How does a small protein grip a helical surface that is both greasy and charged? The site in question, on the CRISPR-associated endoribonuclease Cas2 from Desulfobacter, mixes methionine and aromatic rings with several glutamates, so a binder must cover nonpolar surface without stranding charges. All structures and effects described here come from computation, and none from experiment.

The target sequence is MFFLVCFDIVDNRVRYRVVKILKGYGTRVQKSVFECANMTEYKFMKMQSDLEEIIDHGEDTIRYYPLCKHCVGQVEFSGTGNPPNTRAYSVL

The 87-residue starting minibinder is GVRVEQEFPDGEVLPFYVPPGESQAILVRRARRAARVGRELARESGASLESVVEFLRRLLRVAEEKGLTRLAAAVEELIEEVEREAQ

Folding the sequences together gives this model.
């Protein structure tokens, strides 16, 4: 599964923790946007659980957009950036 | 909020977090996913489906304690489905 994860977090300390968690699951493509490729349902549940434990449910929001393979292949960008990385592993 | 977990013999842990004020429609969808993933983890680790039923009963208790009636009803249905499969 592929998820586009977008967040709006009020408190700077909480936002830093959200970013730290999301770096374990995907690639930061914008300040508040991560692309999480190769997600199993189990891995997604762990990510959601970790994030929901730390956010303020009255002020913060996180949105999870599931994208199919076709839609991921159609992603475009303007300016700087890279297309989505959907490989099972990355060679750096 | 309240965290409900189930550990399986291979060391994998199935988590479920019940936040304050979350939509019951979202929680129902997540409970159905948790049941699917729990059955997969039980199969992969050699655990019985009773492990999944125990997890769902703890989640049911949390749903009842918080007055989440739609979630509770959905979890009751999931327990019945898993128990039927375990026969």
């Amino acid at each position: 599964m592929f998820f586009l994860v977008c967040f709006d977090i009020v408190d700077n300390r909480v936002r830093y923790r959200v970013v730290k968690i999301l770096k374990g699951y995907g690639t930061r493509v914008q300040k508040s946007v991560f692309e999480c490729a190769n997600m199993t349902e189990y891995k997604f549940m762990k990510m959601q659980s970790d994030l929901e434990e730390i956010i303020d449910h009255g002020e913060d929001t996180i949105r999870y957009y599931p994208l199919c393979k076709h839609c991921v292949g159609q992603v475009e960008f303007s300016g700087t950036g890279n297309p989505p990385n959907t490989r099972a592993y990355s060679v750096l | 909020g309240v965290r409900v977990e189930q550990e399986f013999p291979d060391g994998e842990v199935l988590p479920f977090y019940v936040p304050p004020g979350e939509s019951q429609a979202i929680l129902v969808r997540r409970a159905r996913r948790a049941a699917r993933v729990g059955r997969e983890l039980a199969r992969e680790s050699g655990a019985s489906l009773e492990s999944v039923v125990e997890f769902l009963r703890r989640l049911l208790r949390v749903a009842e304690e918080k007055g989440l009636t739609r979630l509770a009803a959905a979890v009751e249905e999931l327990i019945e489905e898993v128990e039927r499969e375990a026969q």

Every substitution is in the binder. Each mutant is compared with the parent, the best design so far, and is set aside unless it becomes the new parent.

Tyr17 to Phe with Arg61 to Lys would impair recognition of the target: true? Not true; predicted recognition stays about level. On the second strand, Tyr17 lies against target Glu52 and Glu53, whereas Phe lies against Glu52 and His57, so the hydroxyl appears dispensable. Position 61, in the second helix, makes no lasting contact either way.

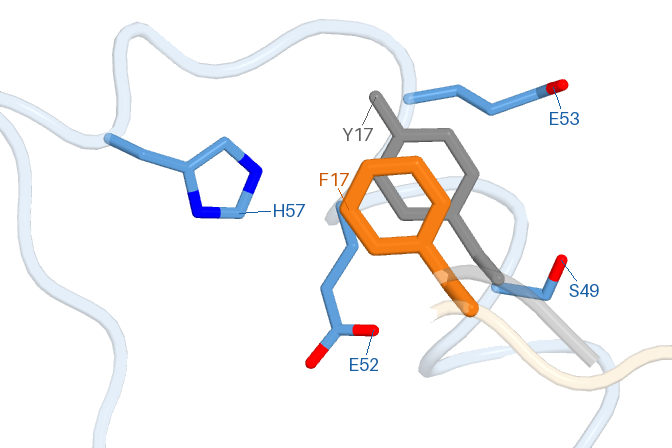
Tyr17 to Phe near target Glu52, Glu53 and His57, with the old side chain gray, the new one orange and target residues blue. In every panel, a dashed line is a polar contact in that particular model; the text goes by what most predictions agree on, which may be fewer bonds.

True or false: the mutant with Arg30 to Leu and Ala34 to Met binds less tightly than the parent. True, it is predicted to bind far less tightly, and no reliable complex emerges. In the parent's first helix, Arg30 forms a salt bridge with target Glu52 and Ala34 touches target Met45. Leucine cannot pair with a carboxylate, and methionine may crowd a space suited to alanine.

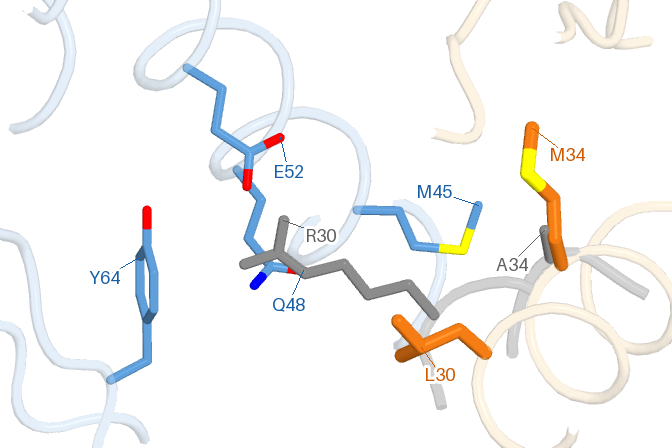
Arg30 to Leu and Ala34 to Met near target Met45, Gln48 and Glu52.

Tighter or looser binding after Arg3 to Lys, Arg30 to Thr and Ala34 to Val? Much looser, by prediction, with no dependable pose. Arg3, on the first strand, hydrogen-bonds to target Ser49 and pairs with Glu53. Lysine preserves that charge, so suspicion falls on again neutralizing position 30 and enlarging position 34, though no substitution is isolated.

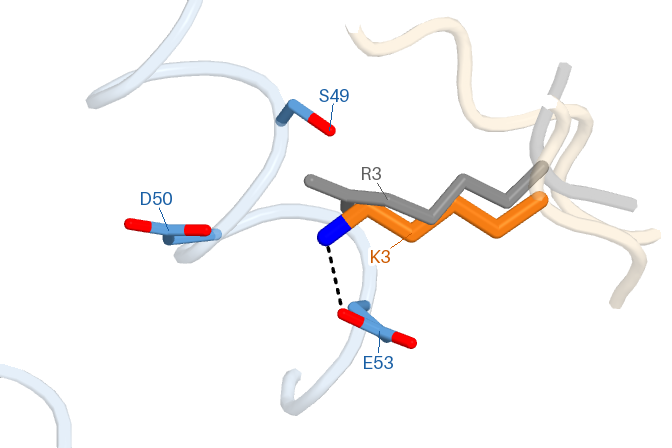
Arg3 to Lys near target Ser49, Asp50 and Glu53.

Do Glu12 to Ile, Pro15 to Gln and Tyr17 to Arg make this a better binder? No, a far worse one in the model, which cannot place it with confidence. All sit on the second strand, where Glu12 hydrogen-bonds to target Tyr42, Pro15 rests on Lys46 and Ser49, and Tyr17 covers Glu52 and Glu53. Flexible polar chains may be poor replacements for rigid rings.

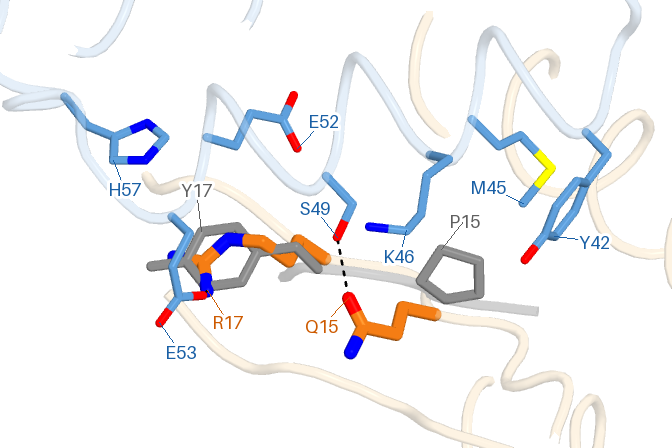
Pro15 to Gln and Tyr17 to Arg near target Lys46, Ser49, Glu52 and Glu53.

Does combining Glu12 to Gln, Pro19 to Met and Arg33 to Leu enhance binding? No, it sharply reduces computed binding. Gln12 still touches target Tyr42 but loses the hydrogen bond. Leu33, in the first helix, keeps target Glu41 and Met45 but gives up Phe44 and the salt bridge to Glu41. The loop's Met19 reaches target Glu52 as well as His57, apparently without compensating.

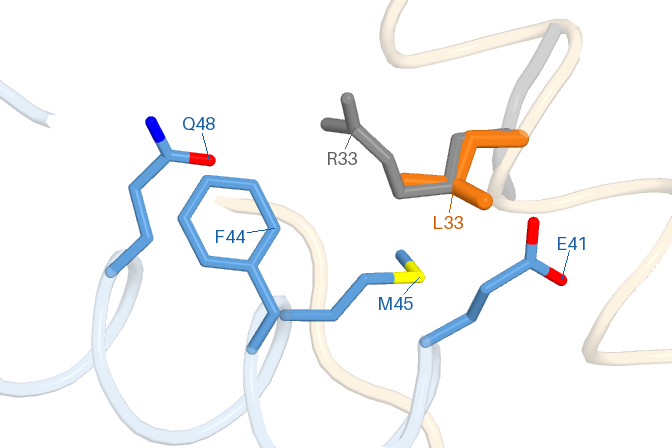
Arg33 to Leu near target Glu41, Phe44 and Met45.

What is the predicted effect on binding of Tyr17 to Phe, Ala25 to Glu and Arg30 to Lys? Positive, and this mutant becomes the parent. Lys30 retains the salt bridge to target Glu52 and also leans on Gln48. Phe17 covers the same glutamates as tyrosine, while Glu25, in the first helix, has no stable target contact. Pro19 gains target Glu52, and Ala34 eases away from Met45. Lysine's fit may help, but the credit belongs to the set.

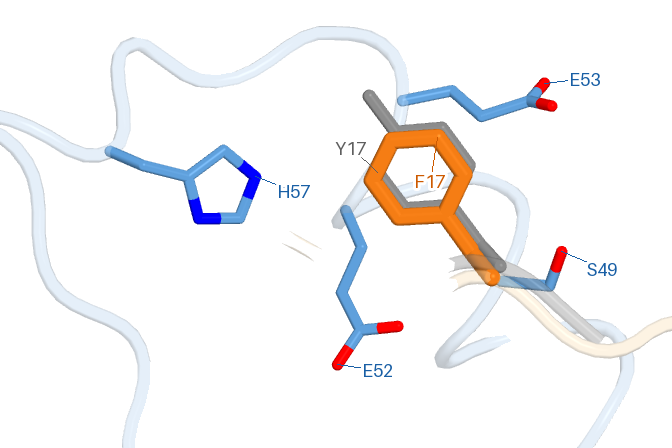
Tyr17 to Phe near target Ser49, Glu52, Glu53 and His57.

Phe17 to Tyr, Pro19 to Asp and Ala34 to Asn would impair recognition: true? True, predicted recognition is badly impaired. Tyr17 gains a hydrogen bond to target Glu53, Asp19 gains one to His57 while leaving Glu52, and Asn34 presses on Met45. But the pose shifts, breaking the hydrogen bonds from binder Arg3 to target Ser49 and from binder Glu12 to target Tyr42. Since tyrosine served earlier, the other substitutions are likelier causes.

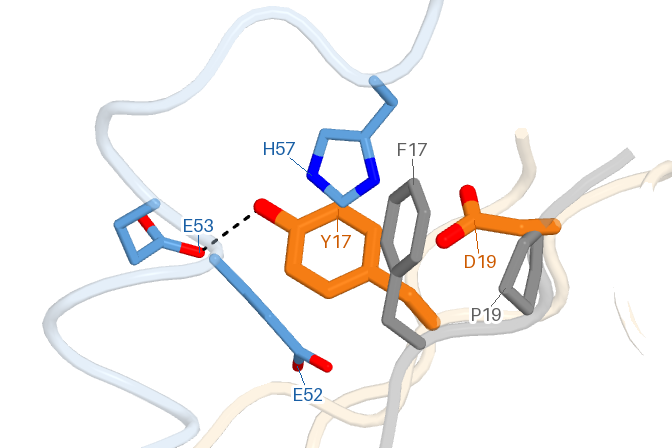
Phe17 to Tyr and Pro19 to Asp near target Glu52, Glu53 and His57, with the old binder overlaid on the new pose.

True or false: Gln6 to Leu with Glu22 to Gln loosens binding. False; modelled binding is tighter, and both pass into the new parent. Glu22, in a loop, holds a negative charge close to target Glu52, whereas neutral Gln22 merely grazes it. Relief of repulsion is a plausible explanation, although Leu6, on the first strand and without lasting target contact, could contribute indirectly.

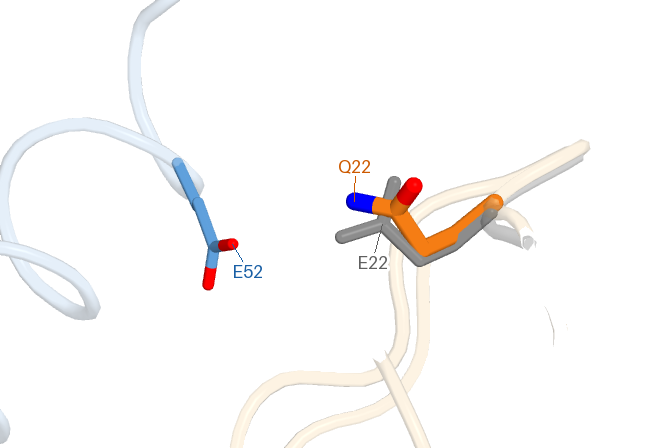
Glu22 to Gln near target Glu52.

Is binding tighter or looser after Leu14 to Ile and Pro15 to Tyr? Far looser, the model says. Ile14 adds target Tyr42 to leucine's contact with Met45. Tyr15 makes a backbone hydrogen bond to target Ser49 but abandons Lys46. Binder Val13 loses its backbone hydrogen bond to target Tyr42, and Pro19 leaves Glu52, suggesting that the strand sits differently.

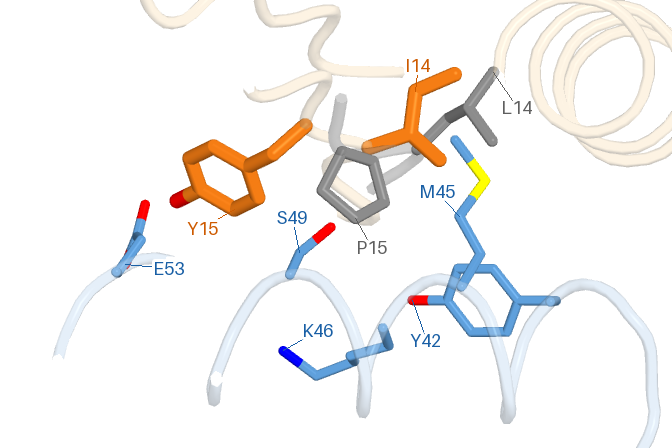
Pro15 to Tyr and Leu14 to Ile near target Tyr42, Met45, Lys46 and Ser49.

Do Pro19 to Glu and Lys30 to Ile make a better binder? No, a much worse one is predicted. Ile30 only brushes target Gln48 and Glu52, and the salt bridge is gone. Glu19 keeps target His57 but loses Glu52. Both substitutions make the binder more negative beside an acidic patch, which may outweigh a new salt bridge from binder Glu12 to target Lys46.

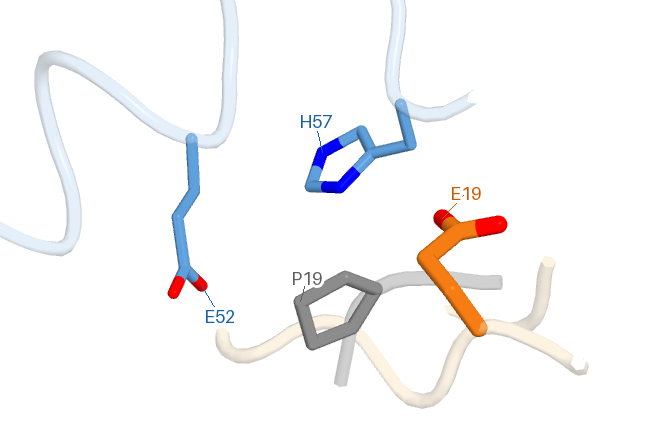
Pro19 to Glu near target Glu52 and His57.

Does the mutant with Glu25 to Ala, Lys30 to Arg and Arg33 to Met enhance binding? No, it reduces predicted binding. Arg30 keeps the salt bridge to target Glu52 and adds a hydrogen bond to Gln48, while position 25 stays out of contact. Met33 covers target Glu41, Phe44 and Met45 as arginine does, but forms no salt bridge. That missing charge may matter, though the other substitutions also undo part of an earlier favorable set.

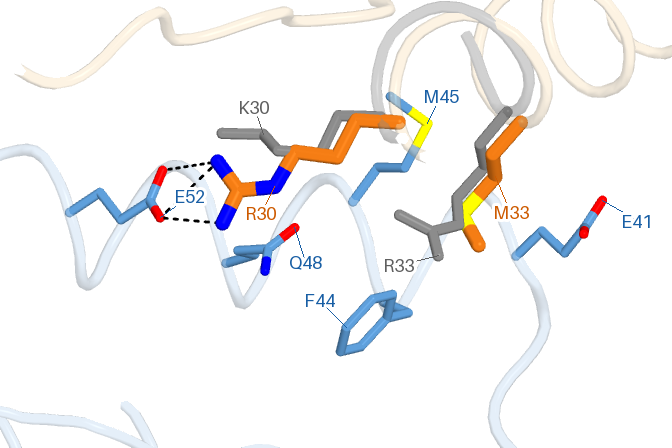
Arg33 to Met and Lys30 to Arg near target Glu41, Phe44, Met45 and Glu52.

What, is the computed effect of Phe17 to Glu and Val37 to Lys? Negative, and strongly so, with no trustworthy pose. Glutamate replaces a ring lying on target Glu52 and Glu53, inviting repulsion. Val37, in the first helix, nestles against target Glu41, Tyr42 and Met45, where a long, charged lysine may be hard to bury.

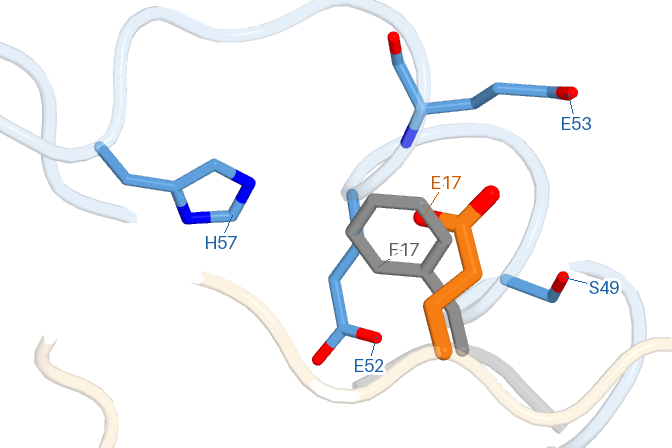
Phe17 to Glu near target Glu52, Glu53 and His57.

Glu12 to Arg, Lys30 to Asn and Val37 to Trp would impair recognition: true? True; the prediction is far poorer, and the binder's placement is uncertain. The substitutions disturb the hydrogen-bond partner of target Tyr42, remove the charge facing Glu52, and put a bulky ring where valine meets Met45. Any could be responsible.

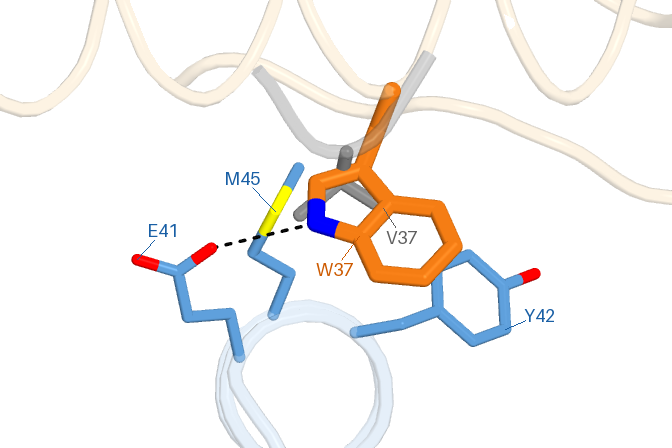
Val37 to Trp near target Glu41, Tyr42 and Met45.

True or false: Leu14 to Met, Phe17 to Leu and Arg36 to Tyr loosen binding. False; computed binding is roughly equal, and the parent stays. Met14 spreads beyond target Met45 to Tyr42, Lys46 and Ser49. Leu17 keeps only target Glu52, and Tyr36, in the first helix, touches target Glu41 without arginine's salt bridge. Binder Val13 also loses its backbone hydrogen bond. Broader packing may offset these losses.

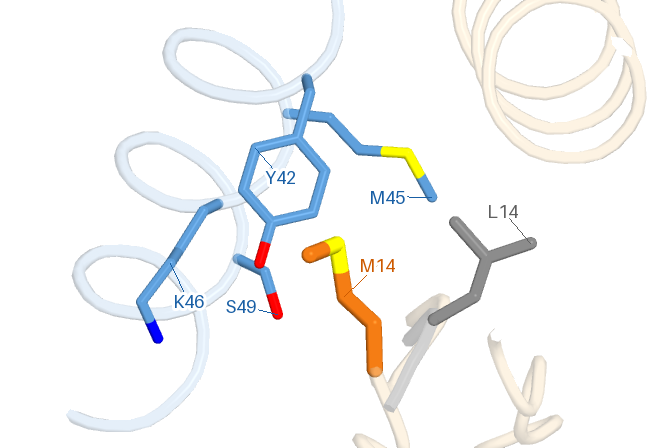
Leu14 to Met near target Tyr42, Met45, Lys46 and Ser49, with the old binder overlaid on the new pose.

Tighter or looser after Phe17 to Asn, Val37 to Trp and Leu41 to Ile? Much looser, as modelled. Asn17 trades ring packing for hydrogen bonds to target Ser49 and Glu52. Trp37 keeps target Tyr42 and Met45 but loses Glu41, while binder Ile41, in the first helix, and Glu12 both let go of Tyr42. The new hydrogen bonds seem poor payment for lost packing.

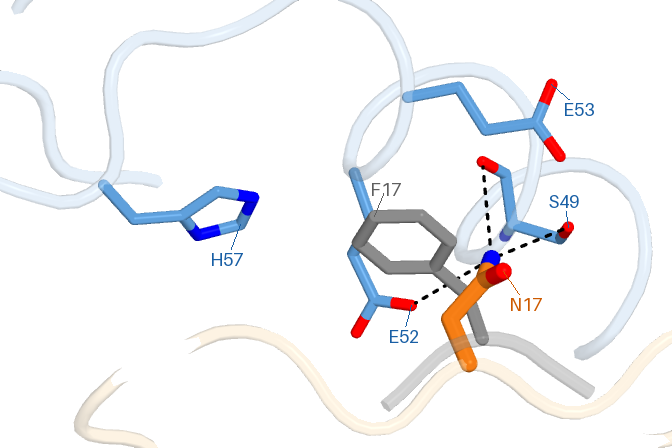
Phe17 to Asn near target Ser49, Glu52 and Glu53.

Do Pro15 to Val, Phe17 to Glu and Pro20 to Ala make a better binder? No, the predicted binder is far worse. Val15 scarcely reaches target Met45 and Ser49 and loses Lys46, while the loop's Ala20 slackens proline's contact with target His57. Glu17 sets a like charge beside target Glu52, probably compounding the thinner packing.

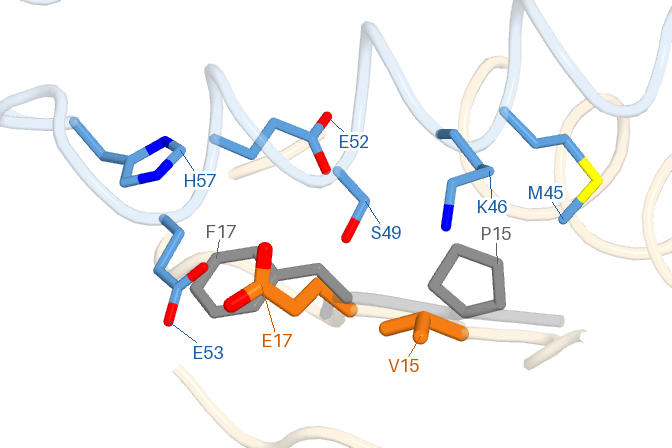
Phe17 to Glu and Pro15 to Val near target Met45, Ser49, Glu52 and Glu53.

The best design carries Gln6 to Leu, Tyr17 to Phe, Glu22 to Gln, Ala25 to Glu and Arg30 to Lys. It is predicted to bind far better than the start, with a confidently modelled interface.

Its sequence is GVRVELEFPDGEVLPFFVPPGQSQEILVRKARRAARVGRELARESGASLESVVEFLRRLLRVAEEKGLTRLAAAVEELIEEVEREAQ

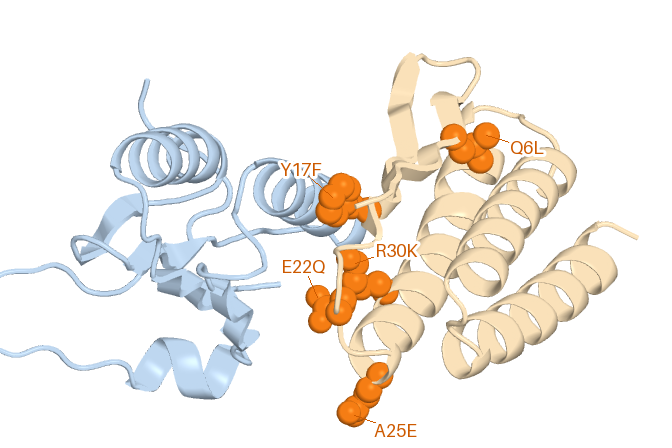
The final complex, with the target pale blue, the binder pale orange and side chains that differ from the start as orange spheres.

What, then, does this target want? The predictions favor positive side chains facing its glutamates: Arg3 at Glu53, Lys30 at Glu52, and Arg33 at Glu41, where the arginine also covers Phe44 and Met45. The charge of binder Arg36 appears more negotiable. Around target Tyr42 and Met45 they favor moderately sized nonpolar residues at binder positions 14, 37 and 41, a small Ala34, and Glu12 as a hydrogen-bond partner. Toward target Ser49, Glu52 and His57, they favor a ring or leucine at binder position 17 and prolines at 15, 19 and 20.

They disfavor acids near target Glu52, at binder positions 17, 19 and 22, along with loss of charge at 30 or 33 and added bulk at 34 or 37. Because these substitutions always come in groups, each preference remains an inference.